# A nanobody on the helical face of a DRTGG domain

The surface covered by the binder is a mostly helical patch on a DRTGG domain-containing protein from Eubacteriales, where leucine and methionine side chains lie beside glutamine and arginine. The binder is a 123-residue nanobody, numbered sequentially along its chain rather than by an antibody convention. Every structure and outcome here is predicted, and none rests on measurement.

Target sequence: MLVSEIMKTVNATLLTKDLPGQRDISHAFSADMMSDVLAYADSHMLLITGLSNPQTIRTAEMLDISCVLYVRGKKPDELSLAMAKRNGITVLCSNLSMFDACGLLYQAGIRGGIINNGE

Starting nanobody: QVQLVESGGGLVQAGGSLRLSCAASGRFVDKLVIAWFRQAPGKEREFVAAVDYEGSTYYADSVKGRFTISRDNAKNTVFLQMNSLKPEDTAVYYCAAIAYFDPDDPNSGWNYWGQGTQVTVSS

Predicted complex (target, then binder):
Amino acid sequence: MLVSEIMKTVNATLLTKDLPGQRDISHAFSADMMSDVLAYADSHMLLITGLSNPQTIRTAEMLDISCVLYVRGKKPDELSLAMAKRNGITVLCSNLSMFDACGLLYQAGIRGGIINNGE
Amino acid sequence: QVQLVESGGGLVQAGGSLRLSCAASGRFVDKLVIAWFRQAPGKEREFVAAVDYEGSTYYADSVKGRFTISRDNAKNTVFLQMNSLKPEDTAVYYCAAIAYFDPDDPNSGWNYWGQGTQVTVSS
């Protein structure tokens, strides 16, 4: 799915309008605990989270994740948004719950991928 | 996964010194902020000191000037040099790690924890 299609599906606002290009996304990982994100997500996934402090964008940077969707009406603080823009990370926000956002994206064809906690 | 193993605890007289070590292993450990926490009997675990992946350091007011945190990225090891120890410093000392450290909210959000090492400061 392109970022524009994701935005329509979950009624999201784009907070990083200055970034170039549409991203093509087929997989997502949803969590509020960044230790789970570090263990189970990878760079091609959409990160779906309600954790709005700078840890989220730092974690996305560490994993080379390029797109983050905030849920429950959460928004990144000024520091997080600045970090995302500097690192080319697309940021979306939605008022939907995590469950409803994940459900709508799953119906649209997004998948969670295979959980792999070994390296 | 990230693993944190503390060592260097023991019994020391008031006014003495002790050096704690935290050996970090696993994915992304060179990019994490690593900190020391302590927990005295009957009290909540409290922040002591942190060092980020760029070498910036942060201290609780109660230990400033007495404790020094440092980091050896080649060995993925963080040290806590504790000088001028007081009986109030008696606690189990824990190593912890996080992706981003907020100095204004040091006690919240830590992702990884060690098992702890006992420090006992006698009068």

At the outset, the binder's CDR1 loop lays Phe28 against target Leu38, Met62 and Leu63, with Lys31 and Leu32 also on Met62. In CDR2, Tyr53 meets target Arg58, while CDR3 reaches target Ser35, Pro54 and Gln55. Each step mutates the incumbent, the best design so far, and is compared with it.

## Step 1. I98A and N111W

With I98A and N111W, the binder is predicted to outperform the starting design by a wide margin. In CDR3, Asn111 touched only target Ser35, whereas Trp111 spreads over Met34, Ser35 and Gln55 and hydrogen-bonds to Gln55. An indole suits such a mixed surface, offering both a broad nonpolar face and a donor.

Ala98 gives up the isoleucine's packing on target Gln55 and may make room for the ring, although the two contributions cannot be separated. Both mutations are carried forward.

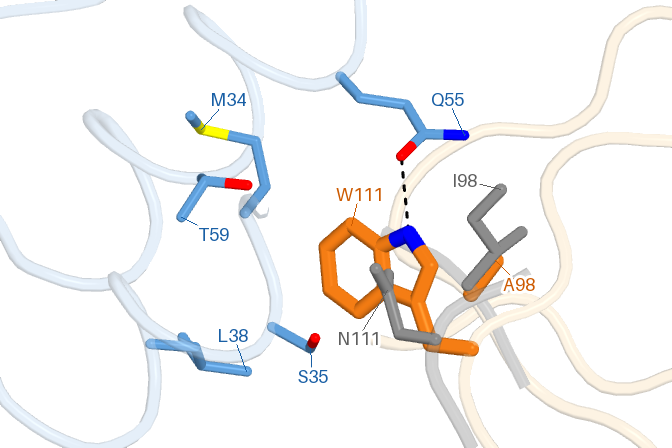
N111W and I98A near target Met34, Ser35, Leu38 and Gln55, with old side chains gray, new ones orange and target residues blue. Each close-up shows one of several predicted models, with close polar atoms joined by dashes; only those that persist from model to model count as bonds in the text.

## Step 2. F28M and Y53F

Given F28M and Y53F, the nanobody will likely bind about as well as before. Met28 covers the same target Leu38, Met62 and Leu63 as the phenylalanine, and Phe53 still rests on Arg58, suggesting that neither the ring at 28 nor the hydroxyl at 53 is essential. A new hydrogen bond from binder Arg27 to the target's Ala41 backbone brings no net benefit. The incumbent stays.

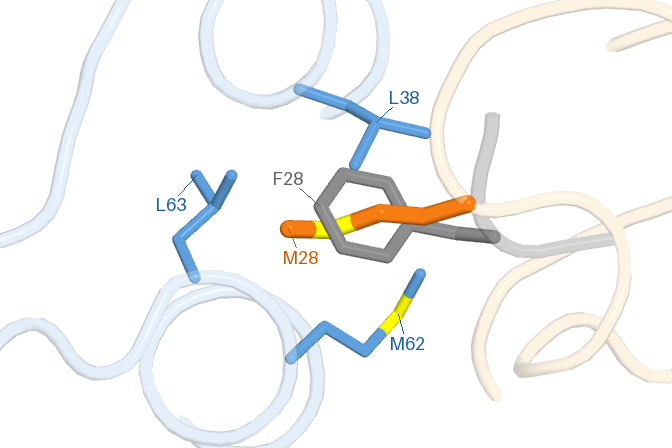
F28M beside target Leu38, Met62 and Leu63.

## Step 3. R27K, F28L and Y100S

In this model, R27K, F28L and Y100S appear to improve binding. Arg27 only grazed the target, but Lys27 hydrogen-bonds to the backbone of Leu38 and Ala41, where carbonyl oxygens can receive its amine. It also makes a main-chain hydrogen bond with target Glu119. Leu28 preserves the hydrophobic contacts of its predecessor.

In CDR3, Ser100 trades the tyrosine's packing on target Pro54, Gln55 and Leu79 for a backbone hydrogen bond to Gln55. Polar anchoring may explain the gain, and all three mutations enter the incumbent.

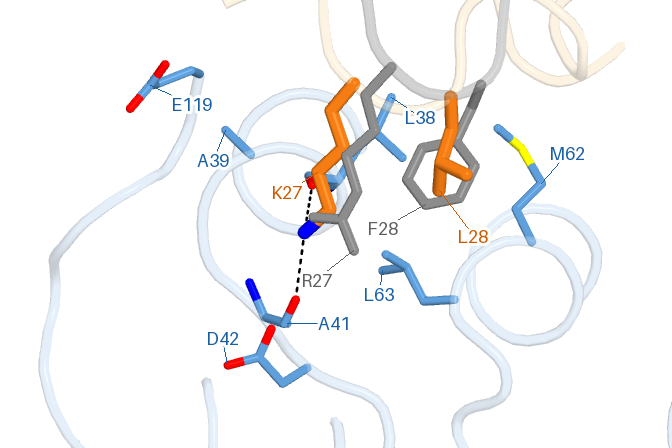
F28L and R27K with target Leu38, Ala41, Met62, Leu63 and Glu119.

## Step 4. G26I, A98V and Y112N

The computed outcome of G26I, A98V and Y112N is strongly negative for binding. No reliable pose emerges, so only the old contacts offer clues. Binder Gly26 and Ala98 lightly brushed target Glu119 and Gln55, respectively, and Tyr112 lay against Ser35. Branched side chains may crowd the loops, or the tyrosine ring may be missed. The set is discarded.

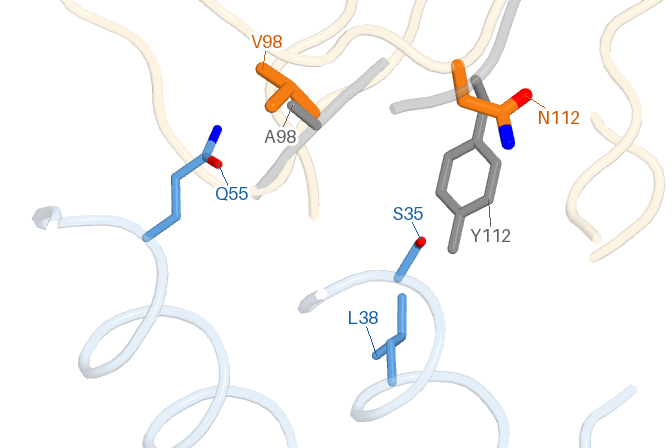
Y112N and A98V laid onto the earlier design's pose, near target Ser35, Leu38 and Gln55.

## Step 5. D30S and V33S

D30S and V33S yield a binder predicted to grip the target more firmly than the incumbent. Neither CDR1 position makes steady contact before or after, so the contacts do not explain the gain. An indirect effect on loop shape or charge is possible. Both serines are kept.

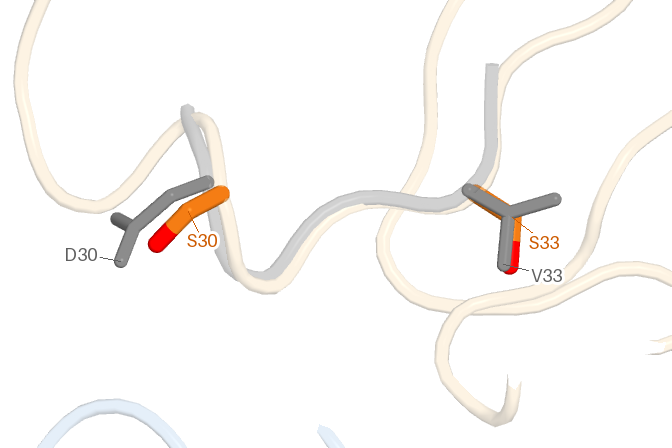
D30S and V33S, with no target residue close enough to draw.

## Step 6. I34M and S56D

I34M and S56D likely leave complex formation essentially unaffected. Position 34 in CDR1 and position 56 in CDR2 stay clear of the target with either residue, so the new sulfur and carboxylate find no partner there. Neither is retained.

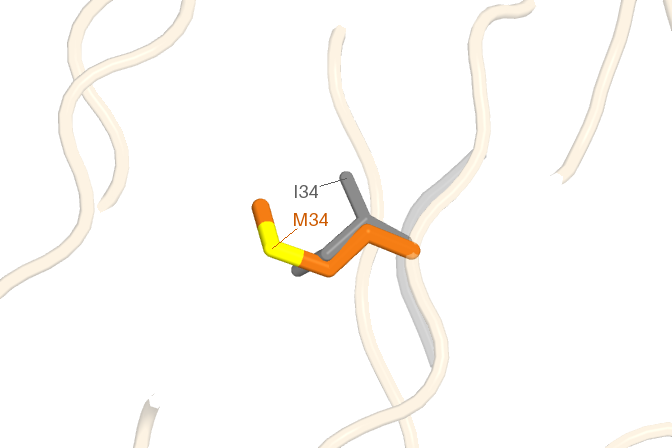
I34M, with no target residue within drawing range.

## Step 7. K27R, L28F and S100Y

The set K27R, L28F and S100Y is predicted to underperform the incumbent. This reversal of step 3 costs position 27 its hydrogen bonds to the target backbone, while Phe28 covers the same residues as leucine. Tyr100 keeps the backbone bond to target Gln55 and packs widely, from Pro54 to Met83, but binder Trp111 loses its own bond to Gln55. The added packing apparently cannot repay the polar losses, and the incumbent stands.

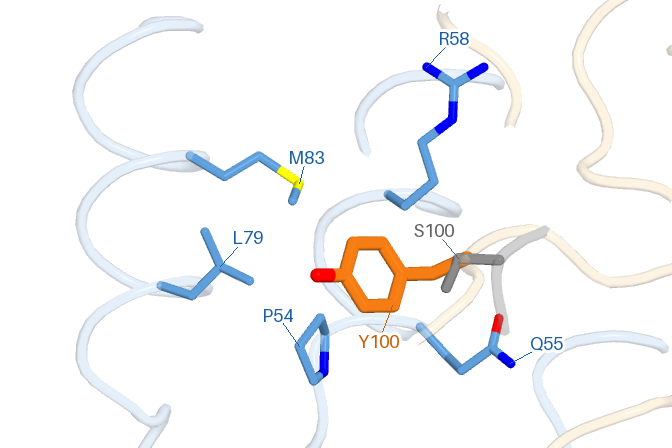
S100Y against target Pro54, Gln55, Arg58, Leu79 and Met83.

## Step 8. L32V and G109L

If the binder receives L32V and G109L, it will likely bind far worse. The variant has no dependable pose. Previously, Leu32 in CDR1 packed on target Met62, and the backbone of Gly109 in CDR3 bonded to Gln55. Valine may fall short of the methionine, or leucine may distort a loop shaped around glycine. Both are dropped.

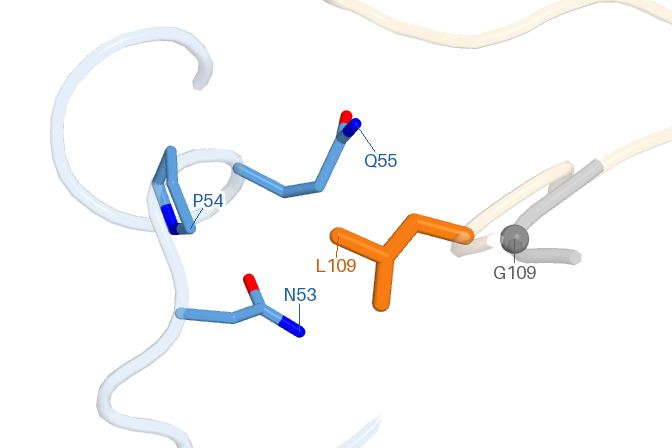
G109L near target Asn53, Pro54 and Gln55.

## Step 9. Y53F and S100L

Y53F and S100L appear in the model to weaken binding. Phe53 keeps its contact with target Arg58, as in the neutral step 2, which directs suspicion toward position 100. Leu100 retains the backbone bond and adds packing on target Pro54 and Arg58, yet the bond between binder Trp111 and target Gln55 disappears again. Bulk here may disturb the arrangement around that glutamine. The incumbent remains.

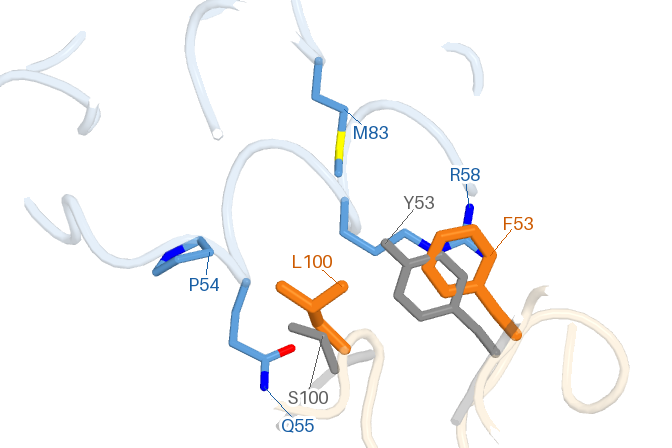
S100L and Y53F with target Pro54, Gln55, Arg58 and Met83.

## Step 10. V29A and I34M

For V29A and I34M, the computed effect on binding is roughly flat. Both CDR1 positions lack a steady target contact before and after, and the loop seems to tolerate these nonpolar exchanges. Neither is adopted.

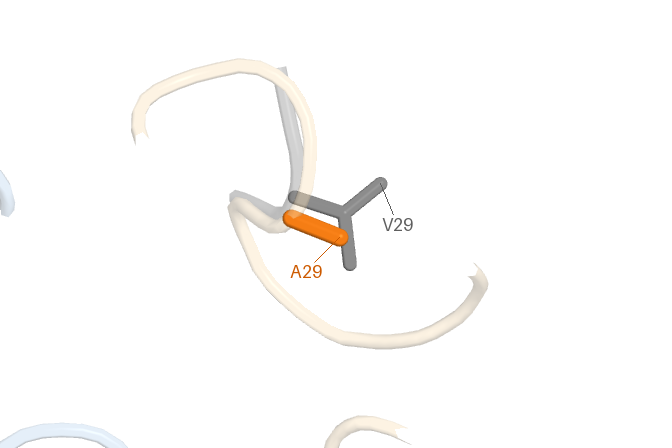
V29A, too far from the target for any of its residues to be drawn.

## Step 11. Y53Q, S100F and W111V

Y53Q, S100F and W111V give a nanobody expected to hold the target much less firmly. No trustworthy pose is found. The mutations remove binder Tyr53's ring from target Arg58, add bulk at 100 and take away the indole that spanned Met34, Ser35, Leu38 and Gln55. Valine can match neither its reach nor its hydrogen bond, though all three changes may contribute. The set is rejected.

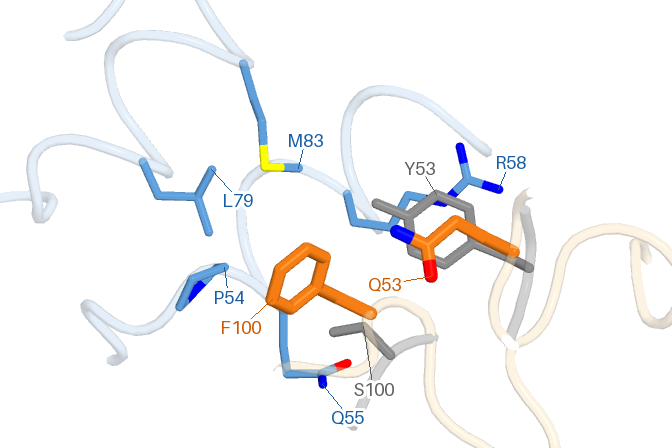
S100F and Y53Q near target Pro54, Gln55, Arg58, Leu79 and Met83.

## Step 12. V29A and S56D

V29A and S56D likely make little difference to complex formation. As in their earlier pairings, neither binder position engages the target with its old or new side chain. The incumbent is unchanged.

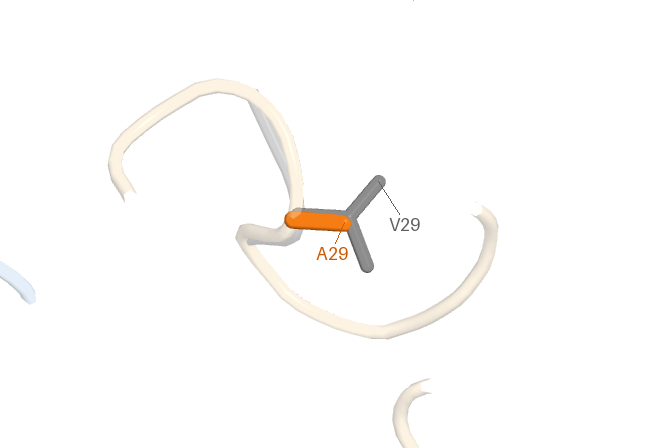
V29A, shown without target residues because none is near enough.

## Step 13. S100Y and W111D

The pair S100Y and W111D is predicted to fall far below the incumbent. Tyr100 packs as broadly as in step 7, but Asp111 merely skims target Met34 and Ser35, losing the tryptophan's hold on Leu38 and Gln55. Binder Leu28 also slips off target Leu63. A short, charged side chain is a poor cover for this partly nonpolar patch and probably accounts for much of the loss. Neither mutation is kept.

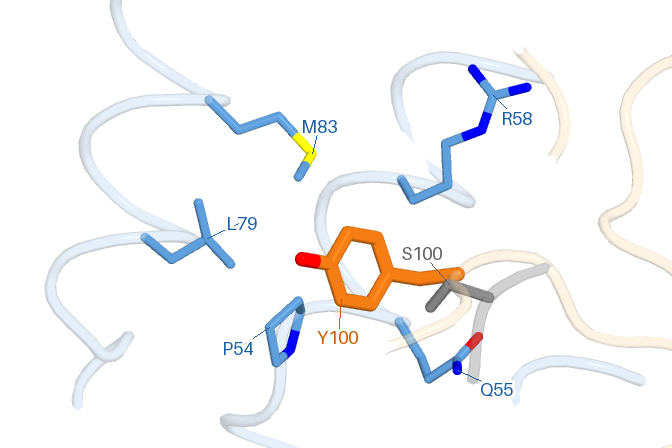
S100Y alongside target Pro54, Gln55, Arg58, Leu79 and Met83.

## Step 14. L28N, G109P and Y112F

With L28N, G109P and Y112F, binding will likely be much weaker. Polar Asn28 keeps target Leu38 but leaves Met62 and Leu63, which leucine, methionine and phenylalanine all covered. Pro109 preserves the backbone bond to target Gln55, and Phe112 stays on Ser35.

Elsewhere, binder Lys27 loses its bond to target Ala41, and Ser100 its bond to Gln55. Lost hydrophobic cover and a stiffened CDR3 are both plausible causes. The incumbent is retained.

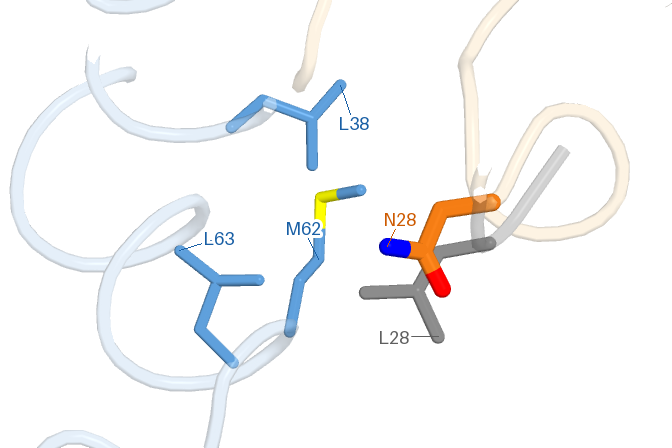
L28N facing target Leu38, Met62 and Leu63.

## Step 15. I34M, E54D and S56D

As modelled, I34M, E54D and S56D leave the binder about equally good at binding. None of these positions touches the target steadily in either design, so shortening one CDR2 acid and adding another apparently matters little. None is carried forward.

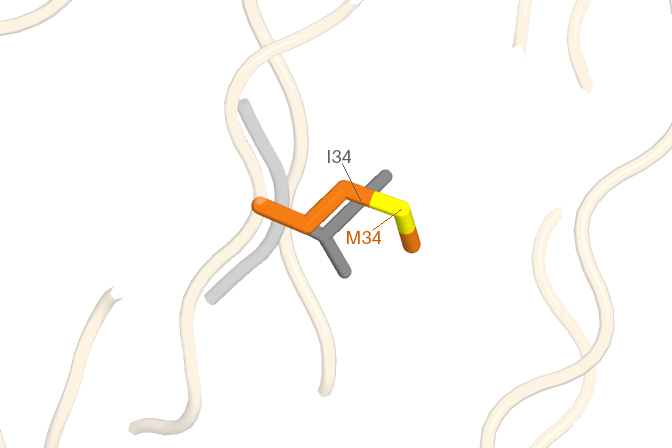
I34M, with no target residue close by to draw.

## Step 16. A98S, G109A and W111A

The computed result of A98S, G109A and W111A is sharply negative for binding. No convincing pose remains. Binder Ala98 had only slight contact with target Gln55, whereas Gly109 and Trp111 both hydrogen-bonded to it. Stripping away the indole is the most obvious explanation, but the other mutations may share responsibility. The set is abandoned.

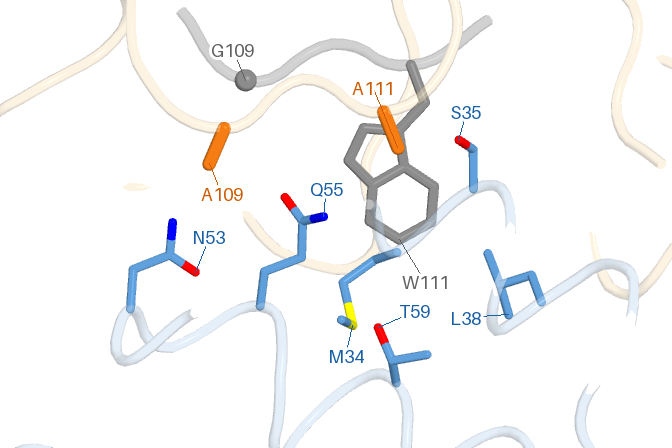
W111A and G109A near target Met34, Ser35, Leu38 and Gln55.

## What this surface asks of a binder

The best design is the incumbent from step 5, carrying R27K, F28L, D30S, V33S, I98A, Y100S and N111W. It has a confidently modelled interface and is predicted to bind far better than the starting nanobody.

Final nanobody: QVQLVESGGGLVQAGGSLRLSCAASGKLVSKLSIAWFRQAPGKEREFVAAVDYEGSTYYADSVKGRFTISRDNAKNTVFLQMNSLKPEDTAVYYCAAAASFDPDDPNSGWWYWGQGTQVTVSS

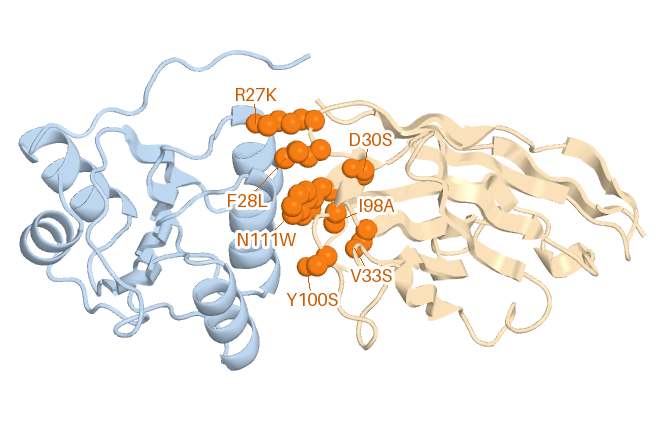
The final complex, with the target pale blue, the binder pale orange and side chains that differ from the start as orange spheres.

The predictions favor a binder that covers the nonpolar patches and surrounds target Gln55 with hydrogen bonds. In CDR3, this means tryptophan at 111, with small Ser100 and Gly109 offering their backbones, alanine at 98 and an aromatic ring at 112 against target Ser35. In CDR1, it means a hydrophobic residue at 28 over target Leu38, Met62 and Leu63, Leu32 on Met62, and Lys27 reaching the target backbone. Target Arg58 is held by the binder's Lys31 backbone, Ala99 and an aromatic residue at 53.

Serines at binder positions 30 and 33 are favored as a pair, for reasons the contacts do not reveal, while the changes tried at 29, 34, 54 and 56 make little difference. The predictions argue against shrinking Trp111, making 28 polar, replacing Gly109 or adding bulk at 100, although each of these was tested only alongside other mutations.